Q: The target is a DUF3126 domain-containing protein from Hyphomicrobiales.

Target sequence: MSPDEIKKISAYLKKMFGSGISVQLRANQSDSVEVLMNSEFIGLIYRNNDEGEISYHFAMSILEEDL

Starting minibinder: SARRREAAEEAERFAREARRSGSRHMVASFPPNGAFSLAFGLPEAEEEMEAALEALVRQMSREQMRRLLRLLKSRGTGKFIRLFRRVLERRLRQ

Co-folded model of the target and the binder:
Amino acid sequence: MSPDEIKKISAYLKKMFGSGISVQLRANQSDSVEVLMNSEFIGLIYRNNDEGEISYHFAMSILEEDL
Amino acid sequence: SARRREAAEEAERFAREARRSGSRHMVASFPPNGAFSLAFGLPEAEEEMEAALEALVRQMSREQMRRLLRLLKSRGTGKFIRLFRRVLERRLRQ
């Protein structure tokens, strides 16, 4: 994702979830960023380009050993 | 940490699978052996997020809701986490 996309996504997340939201770039992953809430990882945003339509999705996974 | 990185990698794997299986607003998985995973498209408003979370929770068993609620209580107090907990708690009271 471009720096401009990251900036827009970050602004959206702060509008929706509050100022404690930040995004972190991922090594070797151009289509996603990590989402942190008050420095705690809560999931990622991934970019989808399906038939020329760009959309952004939130995804999270919680390992069974953490339940 | 290693657990955090592993969780992020699993979330990415699930997101790719959810994308290939078709575009859905919210998709979740509770495999018997593995991670709890969910993915959904970002809503334009907070009330749309709450409705999407309620629709997801409506598909969950009470055991799944209790396990997820326990986890979310340990994840902190951010606005999204509080909203998700509120939806779960409301559903469990029914």

All structures and binding effects here are computed predictions, not measurements.

The first mutant changes the binder's R to Y at position 3, A to Y at 8, L to F at 38 and P to G at 43. What happens?

A: On the target, R3 originally contacts E65 and D66, A8 touches F41, L38 pairs with M60, and P43 hydrogen-bonds to Y12. The mutations are predicted to be tolerated, and the starting design remains the incumbent. Y3 trades a salt bridge for packing against target L63, while the others keep their partners.

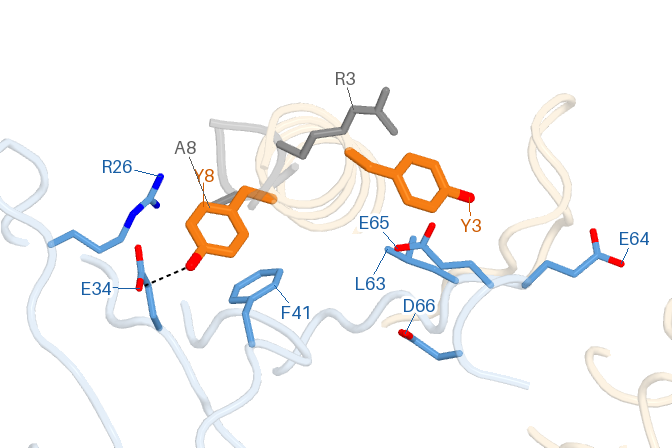
Binder A to Y at position 8 and R to Y at 3 near target F41 and L63, with old side chains gray, new ones orange and target residues blue. Each close-up shows one of several predicted models, with close polar atoms joined by dashes; the text counts only contacts that most of the models share.

Q: What about S to A at position 21 with K to E at 79?

A: S21 has no stable contact, and K79 lies against target F17. The modelled interaction gets stronger, making this the incumbent. The binder shifts, and E79 meets target K15 and M16, bonding to the latter's backbone. Glutamate may suit the nearby lysine better, though neither mutation is isolated.

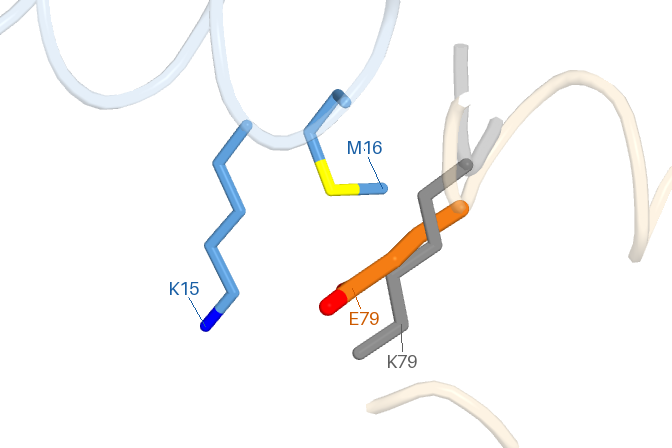
Binder K to E at position 79 beside target K15 and M16, with the old binder overlaid on the new pose.

Q: And E to R at position 6, F to I at 36, A to Y at 39 and F to W at 40?

A: E6 has no steady partner, A39 only grazes the target, and F36 and F40 pair with target I62 and F58. The set is predicted to strengthen binding and is carried forward. On the target, R6 forms a salt bridge with E65, Y39 covers H57 and A59, and W40 adds F17. I36 keeps its backbone bond. Charge pairing and broader aromatic packing may both contribute.

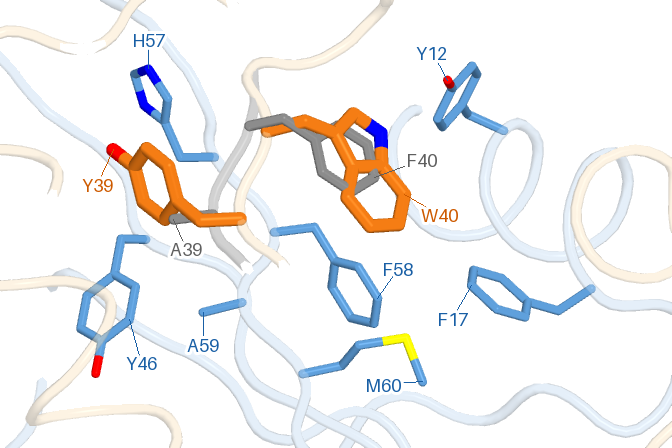
Binder F to W at position 40 and A to Y at 39, with target F17, H57 and F58.

Q: How about A to T at position 15, R to Q at 19, Y to F at 39 and F to W at 80?

A: A15 touches target Y46, R19 skims N48 and D50, Y39 covers H57 and A59, and F80 meets M16 and F17. This mutant is predicted to be severely damaging. It has no reliable placement, so the cause is unclear.

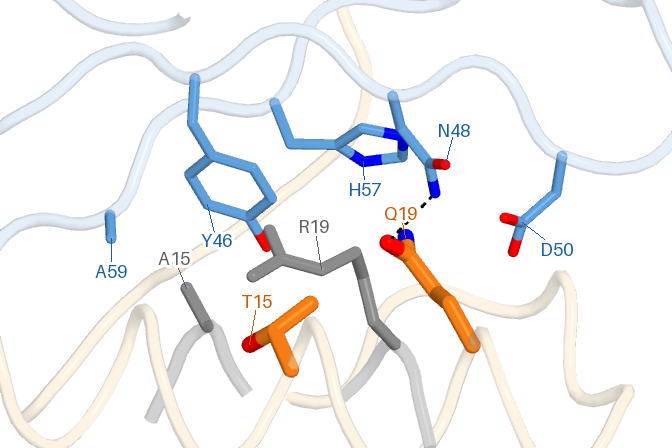
Binder R to Q at position 19 and A to T at 15, near target Y46, N48 and D50.

Q: What comes of F to Y at position 14, W to F at 40, L to D at 42 and G to P at 78?

A: F14 lacks a steady contact. W40 rests on target F17 and F58, L42 on Y12 and Y56, and G78 brushes target residues 15 to 18. The modelled interaction gets much weaker, with an uncertain pose. A charge replacing leucine is one plausible cause.

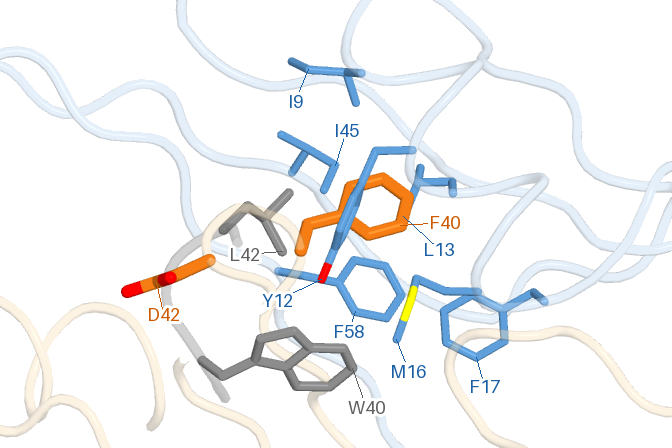
Binder W to F at position 40 and L to D at 42, overlaid on the earlier pose near target Y12, F17 and F58.

Q: And R to K at position 3, E to V at 12, G to Y at 41 and R to V at 75?

A: R3 forms salt bridges with target E40, E65 and D66, E12 with target R26, and R75 with target E40. G41 grazes target Y56 and H57. The combination is predicted to weaken binding sharply. Lost charge pairs might matter, but there is no dependable pose to check.

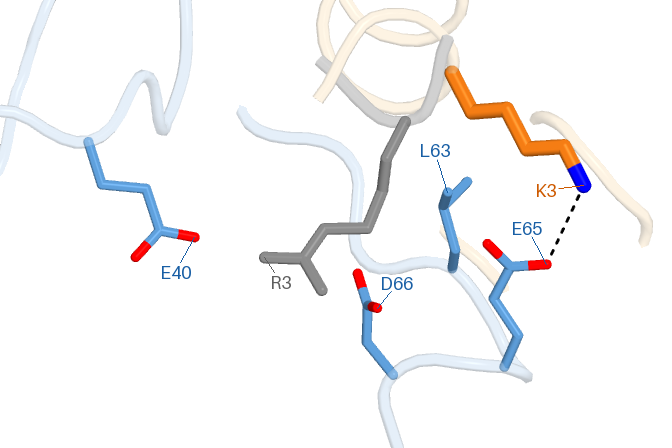
Binder R to K at position 3, with target E40, E65 and D66.

Q: What about L to Y at position 42 with G to A at 78?

A: L42 sits against target Y12 and Y56, and G78 lightly meets the stretch around target M16. The pair is predicted to be very damaging, leaving the pose unresolved. Either larger residue could crowd its site.

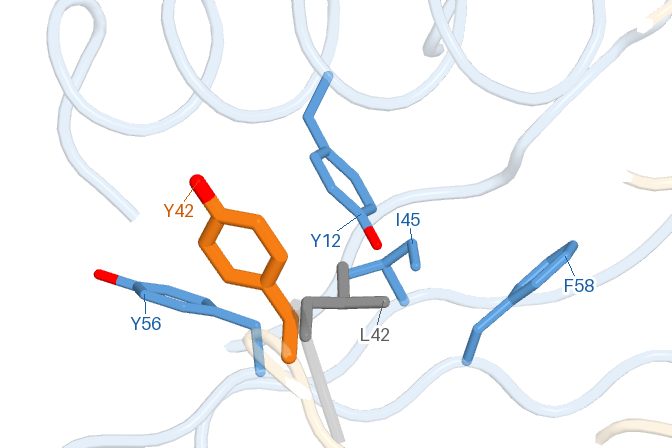
Binder L to Y at position 42 among target Y12, I45, Y56 and F58.

Q: And L to V at position 38 alone?

A: L38 packs against target M60 and bonds to its backbone. The modelled interaction gets far weaker. V38 loses that bond and only skims target F58 and M60, suggesting that the shorter side chain loosens strand pairing in this design.

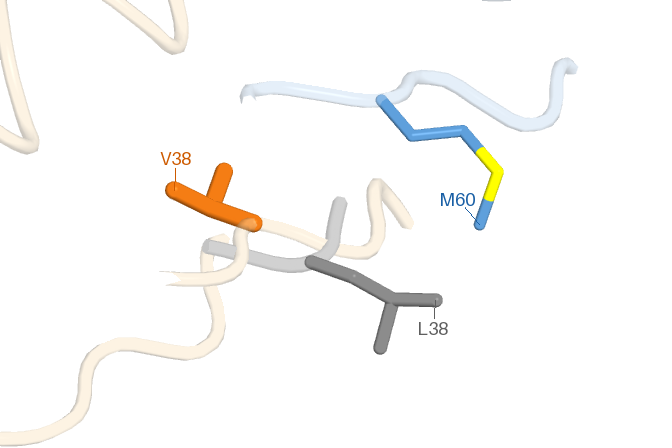
Binder L to V at position 38 beside target M60.

Q: What does W to Y at position 40 do?

A: W40 contacts target F17 and F58, pairing with the latter's backbone. Tyrosine is predicted to weaken binding greatly, and no trustworthy pose emerges. Since phenylalanine fits here in earlier designs, the hydroxyl may be unwelcome in this greasy patch.

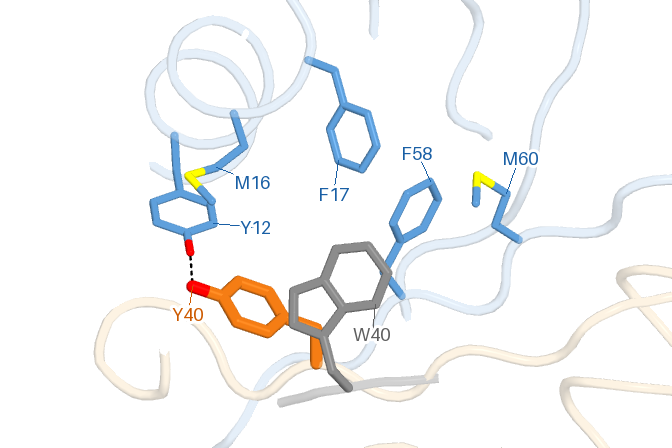
Binder W to Y at position 40 near target F17 and F58.

Q: How about Y to W at position 39 with G to V at 78?

A: Y39 lies over target H57 and A59, while G78 sits at the edge of contact near target M16. The mutant is predicted to be highly damaging and cannot be placed confidently. Added bulk at either site could be responsible.

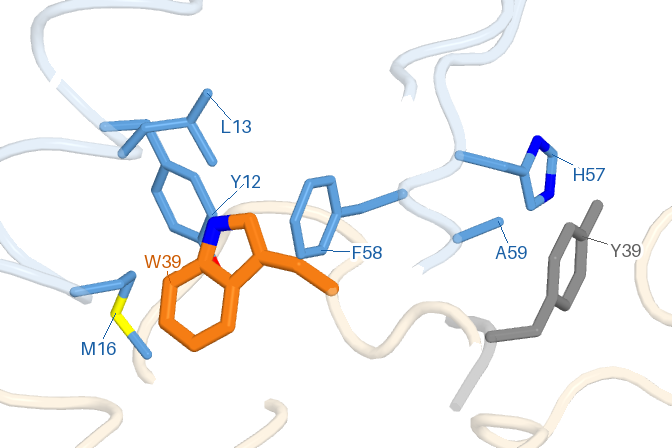
Binder Y to W at position 39, overlaid on the earlier pose near target H57 and A59.

Q: And L to E at position 42?

A: L42 touches target Y12 and pairs with target Y56. The modelled interaction gets much weaker. E42 holds no lasting contact, probably because a carboxylate is costly to bury among aromatic rings.

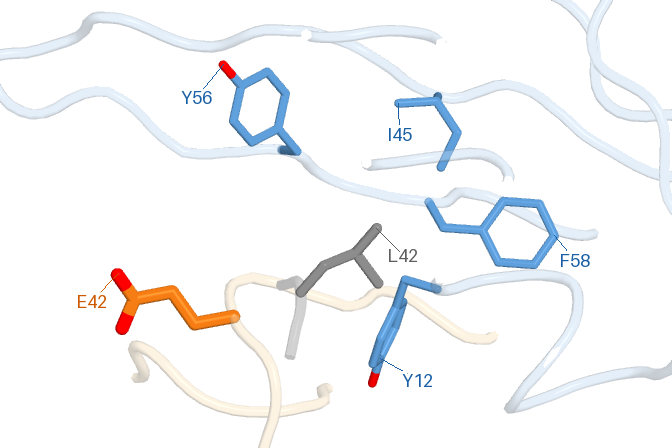
Binder L to E at position 42, with target Y12, Y56 and F58.

Q: What about A to I at position 8?

A: A8 rests on target F41. The mutation is predicted to be highly advantageous and joins the incumbent. I8 keeps that partner, while binder A11, F30 and I36 gain target L44, E64 and L67, respectively. Fuller coverage of the ring may settle the wider interface.

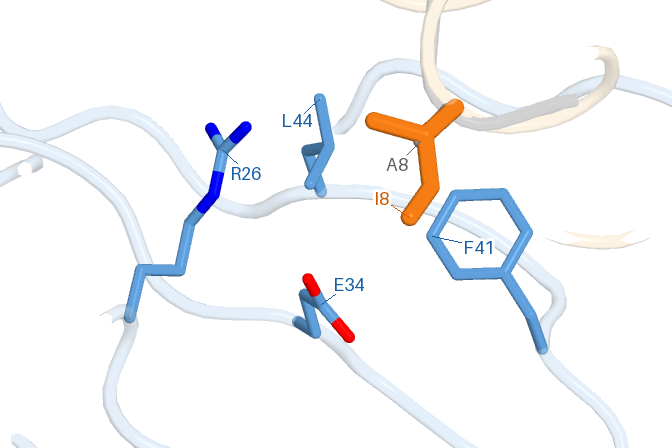
Binder A to I at position 8 near target F41 and L44.

Q: What does L to V at position 38 do in this background?

A: L38 still pairs with target M60. This time valine is predicted to be tolerated, though the incumbent keeps leucine. V38 retains both packing and backbone bond. The backgrounds differ only at position 8, so I8 may steady the complex enough to accommodate it.

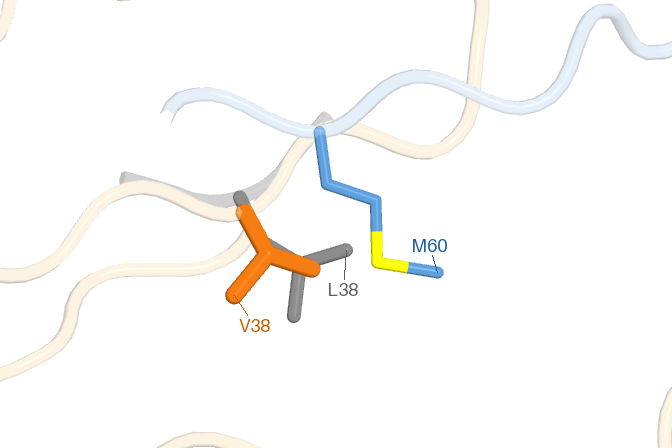
Binder L to V at position 38 against target M60.

Q: And R to Q at position 75?

A: R75 now leans on target M37. The modelled interaction is essentially unchanged, and the incumbent stays. Q75 keeps that contact and adds a backbone hydrogen bond with target N38, so the charge seems dispensable here.

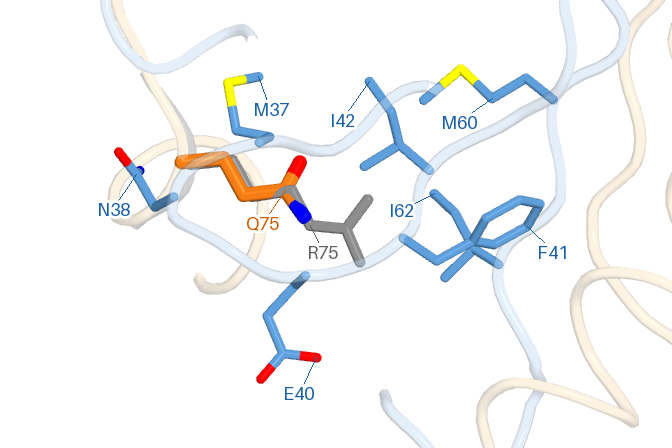
Binder R to Q at position 75 near target M37 and N38.

Q: How does A to F at position 7 fare?

A: A7 nestles against target F41 and L63, with a backbone hydrogen bond to S61. Phenylalanine is predicted to weaken binding markedly. F7 touches the same residues but loses the bond, and binder R4, F30 and A35 lose contacts. The ring probably wedges the surfaces apart.

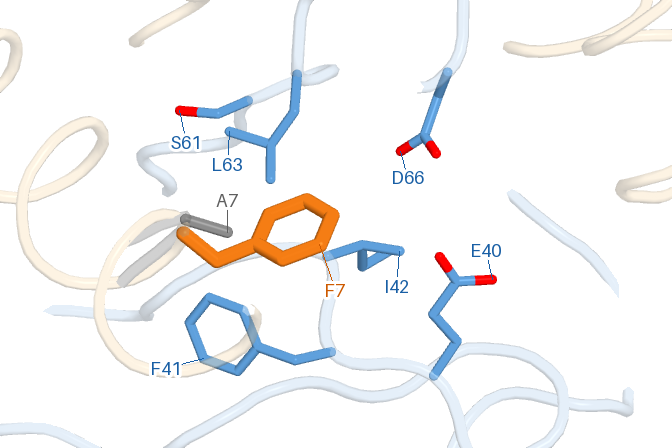
Binder A to F at position 7 among target F41, S61 and L63.

Q: What about A to S at position 7, A to R at 11, S to R at 37 and F to L at 80?

A: On the target, A7 meets F41 and L63, A11 touches L44 and A59, S37 grazes M60 and S61, and F80 contacts M16, F17 and M60. The modelled interaction gets far weaker, without a credible pose. Arginine may overfill position 11, but the mutations cannot be separated.

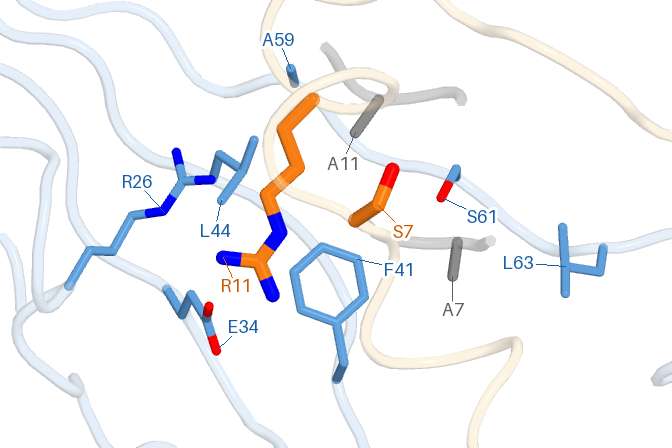
Binder A to R at position 11 and A to S at 7, overlaid on the earlier pose near target F41, L44 and A59.

Q: Which design comes out best?

A: The incumbent carrying R6, I8, A21, I36, Y39, W40 and E79 is predicted to bind far more strongly than the start.

Its sequence: SARRRRAIEEAERFAREARRAGSRHMVASFPPNGAISLYWGLPEAEEEMEAALEALVRQMSREQMRRLLRLLKSRGTGEFIRLFRRVLERRLRQ

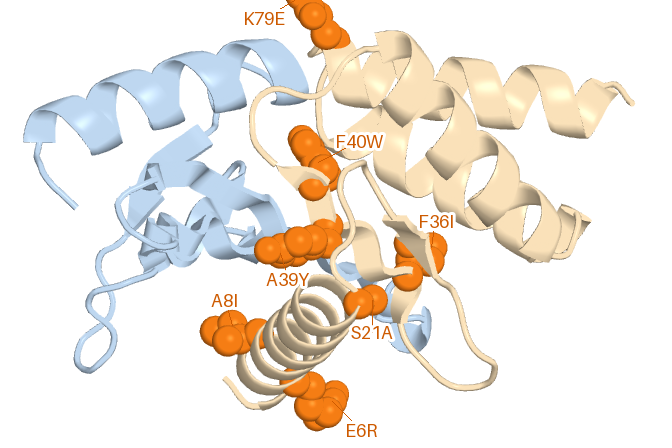
The final complex, with the target pale blue, the binder pale orange and side chains that differ from the start as orange spheres.

Q: What does this target want from a binder?

A: The predictions favor backbone pairing of binder positions 36, 38, 40 and 42 with target I62, M60, F58 and Y56, supported by hydrophobic side chains: leucine as the safer choice at 38, tryptophan at 40 and leucine at 42. On the first helix, they favor isoleucine at 8 against target F41 and a small residue at 7. Binder R6, Y39 and E79 have support only as parts of combinations, while F80 covers target M16 and F17.

They disfavor bulk at 7, tyrosine at 40 and negative charge at 42. Keeping binder G78 looks prudent, although it is never changed alone.